# Reading a minibinder interface, swap by swap

Our target comes from an RNA-directed DNA polymerase of Tanacetum cinerariifolium: MRRVLWDYILILIGRWNGEVIVMGDYNEVRSNDEKRGTCFNATSASAFNQFISSSGLVDIKMEGYTFTWSHPSAEKMSKLDRFLVTDGILTIFPSITAKCLDRYLSDHRPILLHEVKVDFGPTPFRVMSLMIFDEDVQYYDYVDDATFSMRC

Our starting binder had 94 residues: EEEEEKELLRKVLKAALRIARELLLLGPDFRFAVVFIDRDDDDDDDDDDGSTIHIKIELFNNDDGRIMTMTLEIDRDDDRISATLRVERERRRQ

This is the structural model for those sequences.
């Protein structure tokens, strides 16, 4: 559990005057229904729920697999990954949902944020090619279907 | 018109979320991201509808406090869209 990180994120969100999407591995569940095969720690879940409540963010409904993590033995599973968003995101994407997908080699399943109904209009995006440099500014043409690639 | 601006915002946010997701998958120990989105209403001259969108992506390593920050600025001019990407040096959260 990383309460120091959660407190830092609350400060950042409180200072931001726009929309926010928080995503990834929180390493905590919100309720007993979000884990299987292990003891539920109500104190830890309460702290996580207090973080979410204090943030004012909305927990996006997850479709697909219910659990995002499983032990190699498959005897233990948990929902550790999720999206939390500001209310304005729901205004922009009214049918937004999260999907938990299949994964080959990781003990975590990937999650994807998507909108069931999409209406992008006629203006195409260019696909961007991105390179990551320390403190450098890079300019790229991008093409429709906002795709990028990175050097590993 | 409002619908066209909304569509642009959707496309930009979808692209930003894809970028954040790819960075989380490729980064060796970054497991958490915060994406900040702001529409710049700066406009004196035109500004009708988010002529500039600012996106800040912060990636976090939960174990050692490393932070990687990217900023993406999307400018719309007529029906042309351009993007500027800036990547900041890794630092540690204090």
């Amino acid at each position: 559990m990383r309460r120091v990180l959660w407190d830092y994120i609350l400060i950042l969100i409180g200072r931001w005057n726009g929309e926010v999407i928080v995503m990834g591995d929180y390493n905590e569940v919100r309720s007993n229904d979000e884990k299987r095969g292990t003891c539920f720690n109500a104190t830890s879940a309460s702290a996580f729920n207090q973080f979410i409540s204090s943030s004012g963010l909305v927990d996006i409904k997850m479709e697909g697999y219910t659990f995002t993590w499983s032990h190699p033995s498959a005897e233990k599973m948990s929902k550790l990954d999720r999206f939390l968003v500001t209310d304005g995101i729901l205004t922009i994407f009214p049918s937004i949902t999260a999907k938990c997908l299949d994964r080959y080699l990781s003990d975590h399943r990937p999650i994807l944020l998507h909108e069931v109904k999409v209406d992008f209009g006629p203006t195409p995006f260019r696909v961007m090619s991105l390179m990551i440099f320390d403190e450098d500014v890079q300019y790229y043409d991008y093409v429709d279907d906002a795709t990028f690639s990175m050097r590993c | 018109e409002e619908e066209e601006e909304k569509e642009l915002l959707r496309k930009v946010l979808k692209a930003a979320l894809r970028i954040a997701r790819e960075l989380l998958l490729l980064g060796p120990d970054f497991r958490f991201a915060v994406v900040f989105i702001d529409r710049d209403d700066d406009d004196d001259d035109d500004d009708d509808d988010g002529s500039t969108i600012h996106i800040k992506i912060e990636l976090f390593n939960n174990d050692d406090g490393r932070i990687m920050t990217m900023t993406l600025e999307i400018d719309r001019d007529d029906d042309r869209i351009s993007a500027t990407l800036r990547v900041e040096r890794e630092r540690r959260r204090q």

Let's begin at the site. The binder's first strand paired with the target's backbone from Glu19 to Asp25. Its helix lay against target Ile21, Met23, Ile92 and Phe93, while its sheet met target Leu5, Tyr8 and Trp16. All structures and changes in binding here were computed, not measured.

## 1. Lys11Ser and Val87Thr

The thing to know about Lys11Ser with Val87Thr is that it left the predicted interaction about the same. Lys11, in the helix, had only grazed target Pro124, and Val87, in the fourth strand, had rested on target Phe133. Neither replacement held a steady contact, so those contacts seemed dispensable.

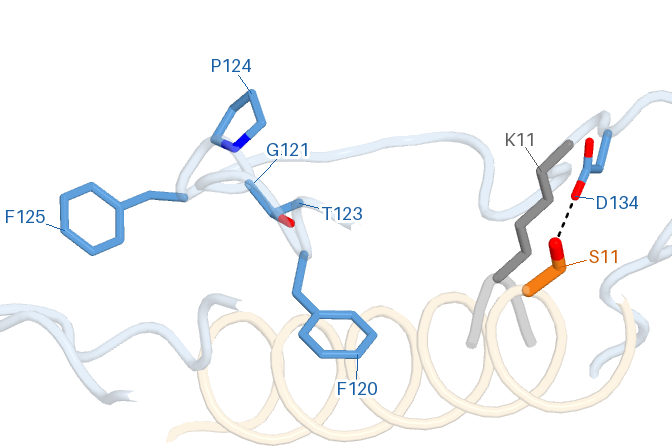
Lys11Ser near target Pro124, with the old side chain gray, the new one orange and target residues blue. Here and below, any dashes link polar atoms that lie close in one sampled model; the discussion ignores those that don't recur across predictions.

## 2. Lys11Ser and Val35Ile

With Lys11Ser and Val35Ile, predicted binding stayed about level. Ser11 again found no partner. In the first strand, Ile35 kept the backbone hydrogen bond to target Ile21 and reached target Met23. But binder Leu24 lost Met23 as the pose shifted, so gains and losses may have cancelled.

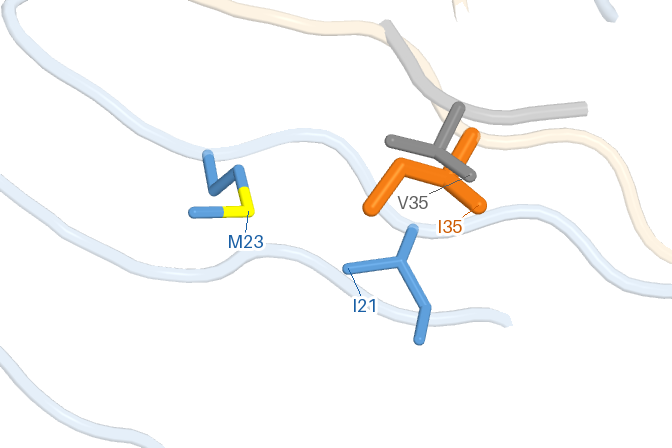
Val35Ile beside target Ile21 and Met23.

## 3. Phe36Tyr

Applied to the best design so far, still our starting binder, Phe36Tyr was roughly neutral for modelled binding. This first-strand ring kept target Leu12 and Trp16 but lost Val20. The added hydroxyl apparently offered no net benefit on this greasy patch.

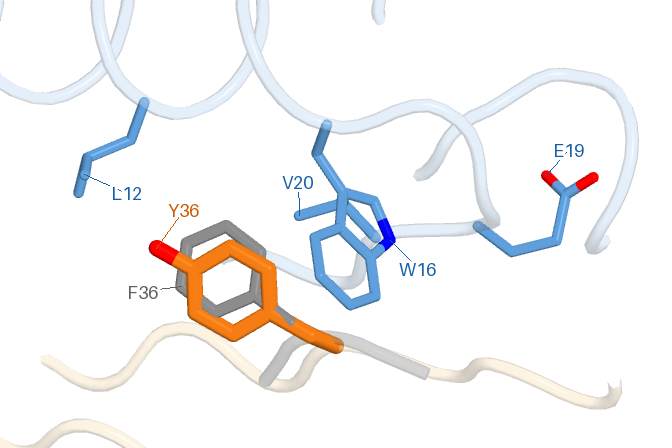
Phe36Tyr among target Leu12, Trp16 and Val20.

## 4. Lys14Arg and Phe36Met

Carrying Lys14Arg and Phe36Met, the binder was predicted to bind more readily, and we kept both. In the helix, Lys14 had touched target Phe120. Arginine, with its broad charged tip, added Phe93 and a salt bridge to Glu115, despite the target's positive Lys117 nearby. Flexible Met36 held target Trp16 and Val20, leaving Leu12 to binder Val34. We cannot credit either swap alone.

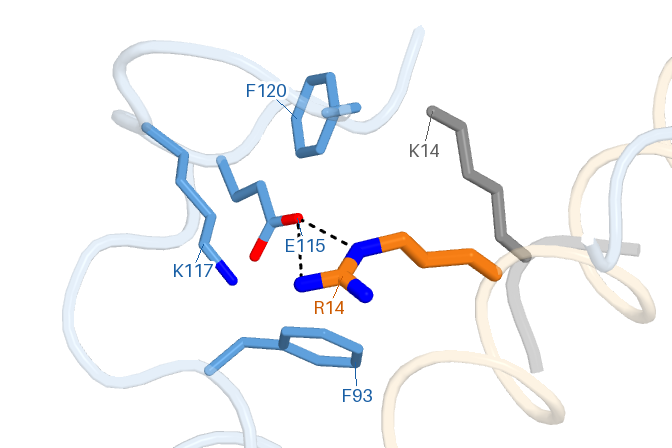
Lys14Arg among target Phe93, Glu115, Lys117 and Phe120.

## 5. Leu23Phe and Ala33Tyr

Leu23Phe with Ala33Tyr was likely detrimental to binding, relative to our new best. Helix position 23 lost its faint touch on target Leu130. In the first strand, Tyr33 kept alanine's backbone bond and packing with target Met23, but binder Leu24 lost that residue. Perhaps the added bulk displaced the helix.

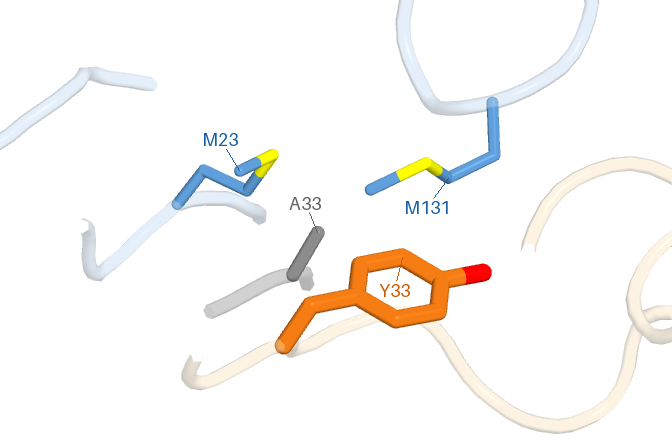
Ala33Tyr with target Met23 and Met131.

## 6. Leu9Gln

The Leu9Gln variant came out as affinity-lowering in the prediction. Leucine had packed from the helix against target Ile92, which glutamine hardly reached. A polar amide was probably a poor partner for that hydrocarbon side chain.

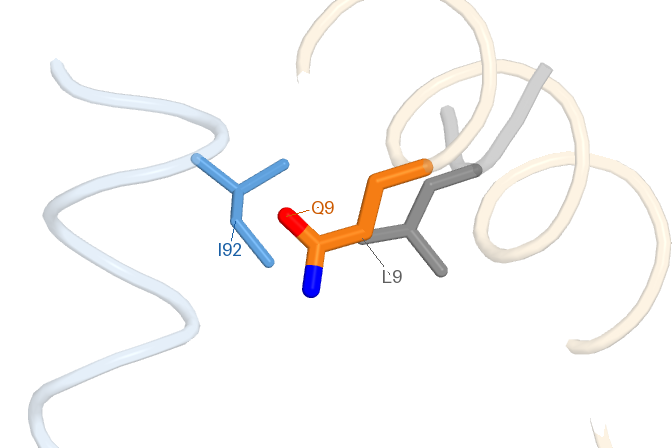
Leu9Gln beside target Ile92.

## 7. Thr84Phe

The point about Thr84Phe is that it weakened the predicted interaction. This fourth-strand threonine had just brushed target Tyr140, and the ring found no lasting partner. The pose moved, but the contacts don't explain the loss.

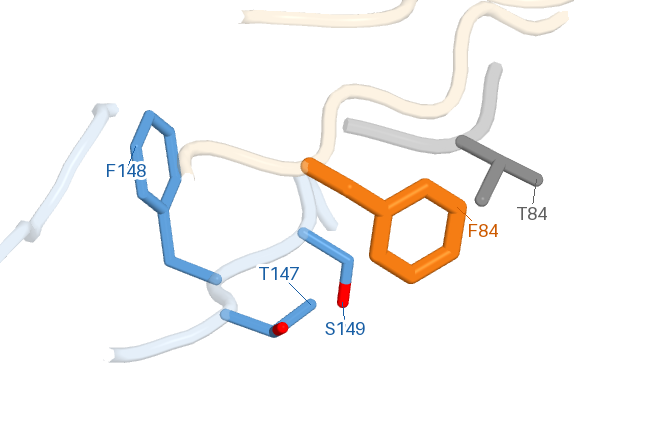
Thr84Phe near target Thr147, Phe148 and Ser149, with the old binder laid onto the new pose.

## 8. His54Ile

What happened to modelled binding with His54Ile was that it went down. Both side chains only skimmed target Trp16 from the second strand. The pose shifted, yet the contacts offer no clear cause.

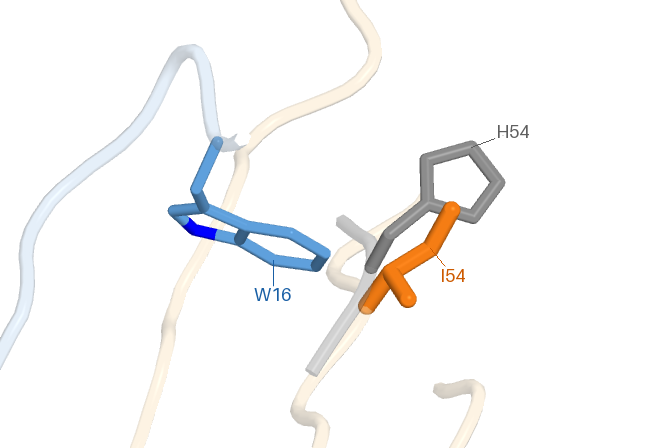
His54Ile next to target Trp16.

## 9. Glu22Trp and Leu24Thr

Applied to the best design so far, Glu22Trp and Leu24Thr, both in the helix, disfavored predicted binding. Tryptophan found target Thr123, Phe125 and Val127, where glutamate had held nothing. But the smaller, polar Thr24 lost target Met23, and binder Arg14 lost Phe93 and its salt bridge. The new patch apparently did not compensate.

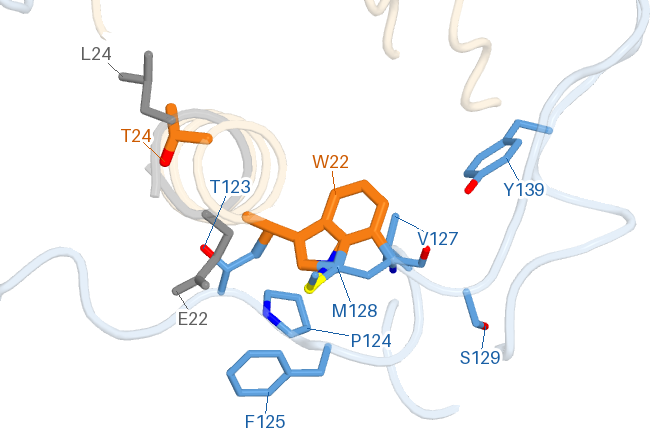
Glu22Trp and Leu24Thr, with target residues including Thr123, Phe125 and Val127.

## 10. Phe32Leu

With Phe32Leu, the binder was expected to bind more readily, and the swap was carried forward. In the first strand, leucine kept target Leu5, Val22, Gly24 and Tyr26, giving up Ile9, Met23 and Asp25. Watch what happened around it: binder Val34 picked up Ile9, Ala20 took Met23, and Arg31 settled against Asp25. A smaller hydrophobic side chain may have let the surfaces seat better.

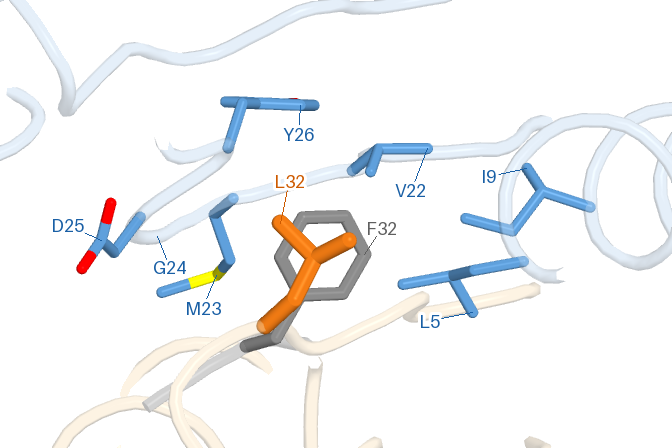
Phe32Leu among target Leu5, Ile9 and Val22 through Tyr26.

## 11. Lys11Asn

Relative to that new best, Lys11Asn was likely neutral for binding. Neither side chain held the target steadily. As with serine earlier, this helix position seemed to contribute little.

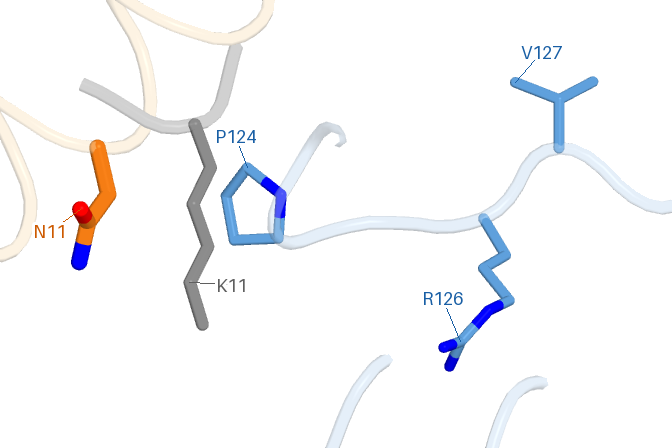
Lys11Asn near target Pro124, Arg126 and Val127.

## 12. Lys56Ile

Lys56Ile registered as lowering the computed affinity. Both residues packed on target Trp16 from the second strand. Over in the helix, however, binder Arg10 and Leu13 lost target Ile92, and Arg14 lost Phe93, though other contacts formed. The cost may have come from that rearrangement.

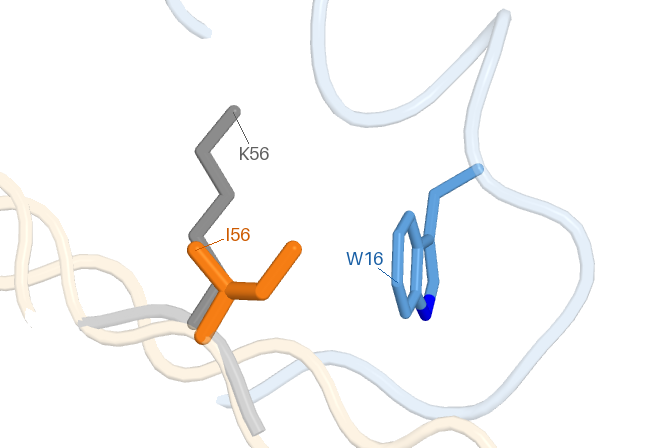
Lys56Ile against target Trp16.

## 13. His54Tyr and Arg80Lys

What to know about His54Tyr with Arg80Lys is that it left the predicted interaction essentially alone. His54 by now rested on target Trp16, which tyrosine touched only lightly. In the fourth strand, Lys80 grazed target Arg151, where arginine had had no steady partner. Keeping a ring at 54 and a charge at 80 may have made these mild swaps.

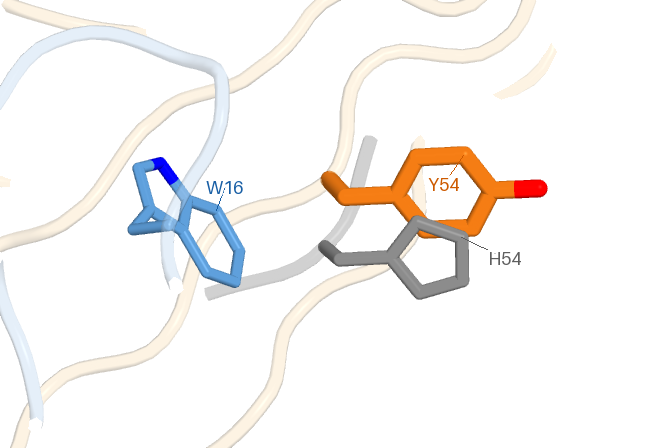
His54Tyr beside target Trp16.

## 14. Ala33Val and Ala83Ser

With Ala33Val and Ala83Ser, predicted binding fell. Position 83, in the fourth strand, had no steady target contact either way. Val33 kept the backbone bond and added packing on target Met23, but binder Ala20 lost that residue. As with tyrosine, crowding is plausible, though neither was tested alone.

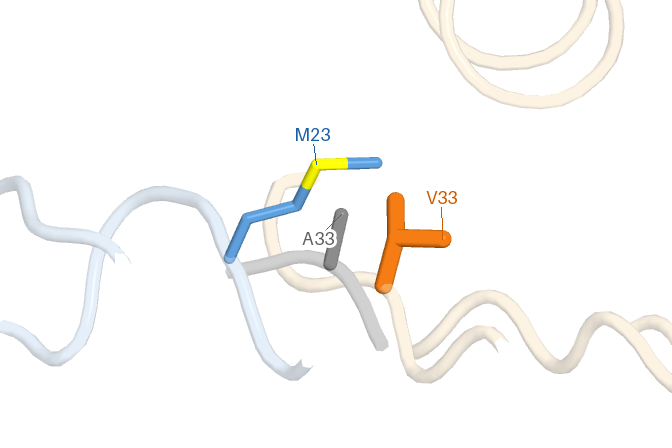
Ala33Val against target Met23.

## 15. Leu24Val

Applied to the best design so far, Leu24Val worked against modelled binding. The shorter side chain no longer reached target Met23 from the helix, and binder Ala20 lost it too. This single swap suggests that being hydrophobic was not enough without leucine's reach and shape.

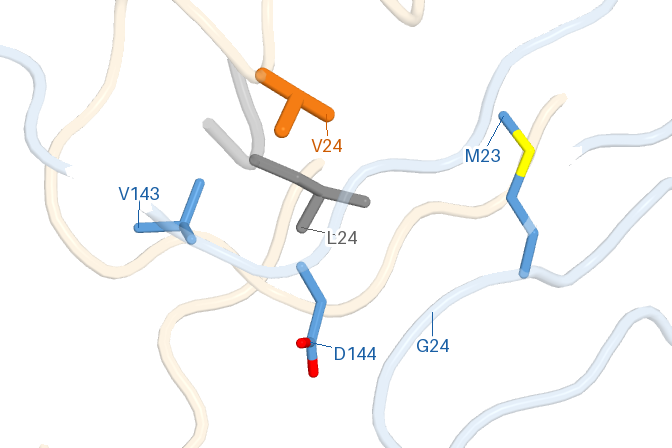
Leu24Val near target Met23 and Gly24.

## 16. Leu24Phe and Val35Thr

Given Leu24Phe and Val35Thr, the binder was predicted to bind far less readily. Leu24 had covered target Met23, and Val35 had bonded to the backbone of target Ile21. The variant could not be placed reliably, so its contacts are unknown. A bulky ring, a hydroxyl in hydrophobic surroundings, or both could have been responsible.

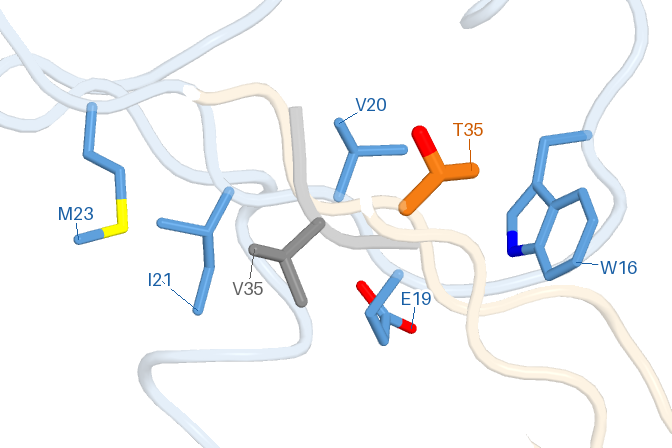
Val35Thr near target Ile21 and Met23, with the variant laid onto the earlier design's pose.

## What this target wants

The best design overall carried Lys14Arg, Phe32Leu and Phe36Met. It had a confidently modelled interface and was predicted to bind far better than the start: EEEEEKELLRKVLRAALRIARELLLLGPDFRLAVVMIDRDDDDDDDDDDGSTIHIKIELFNNDDGRIMTMTLEIDRDDDRISATLRVERERRRQ

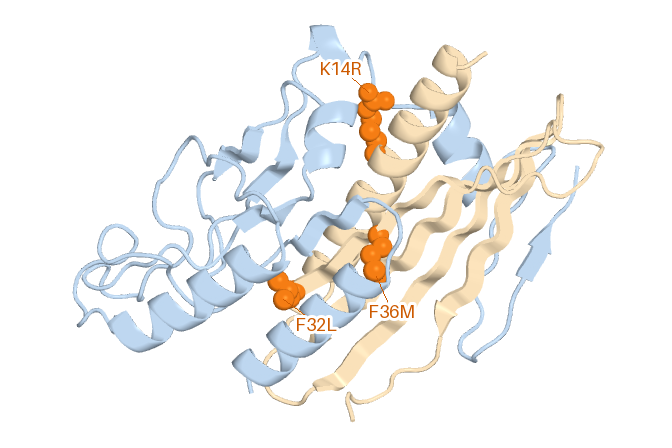
The final complex, with the target pale blue, the binder pale orange and side chains that differ from the start as orange spheres.

So, what did the predictions favor? At the center was a binder strand, positions 31 to 37, hydrogen-bonded to the target's backbone. It carried leucine at 32 against target Leu5 and Val22, small alanine at 33, valine at 34, and valine or possibly isoleucine at 35. Methionine at 36 faced target Trp16 and Val20, although its benefit was seen only together with Arg14.

On the helix, the predictions favored leucine at 9 for target Ile92 and at 24 for target Met23, with Arg14 reaching Phe93, Phe120 and Glu115. Binder Leu13, Leu17 and Phe60 supplied further hydrophobic packing but were never varied. Position 11 tolerated smaller polar residues.

The predictions argued against polar glutamine at 9, a shorter side chain at 24, isoleucine at 54 or 56, phenylalanine at 84 and, less certainly, extra bulk at 33. For this target, they favored side chains that fitted around the paired strand while leaving the helix's contacts in place.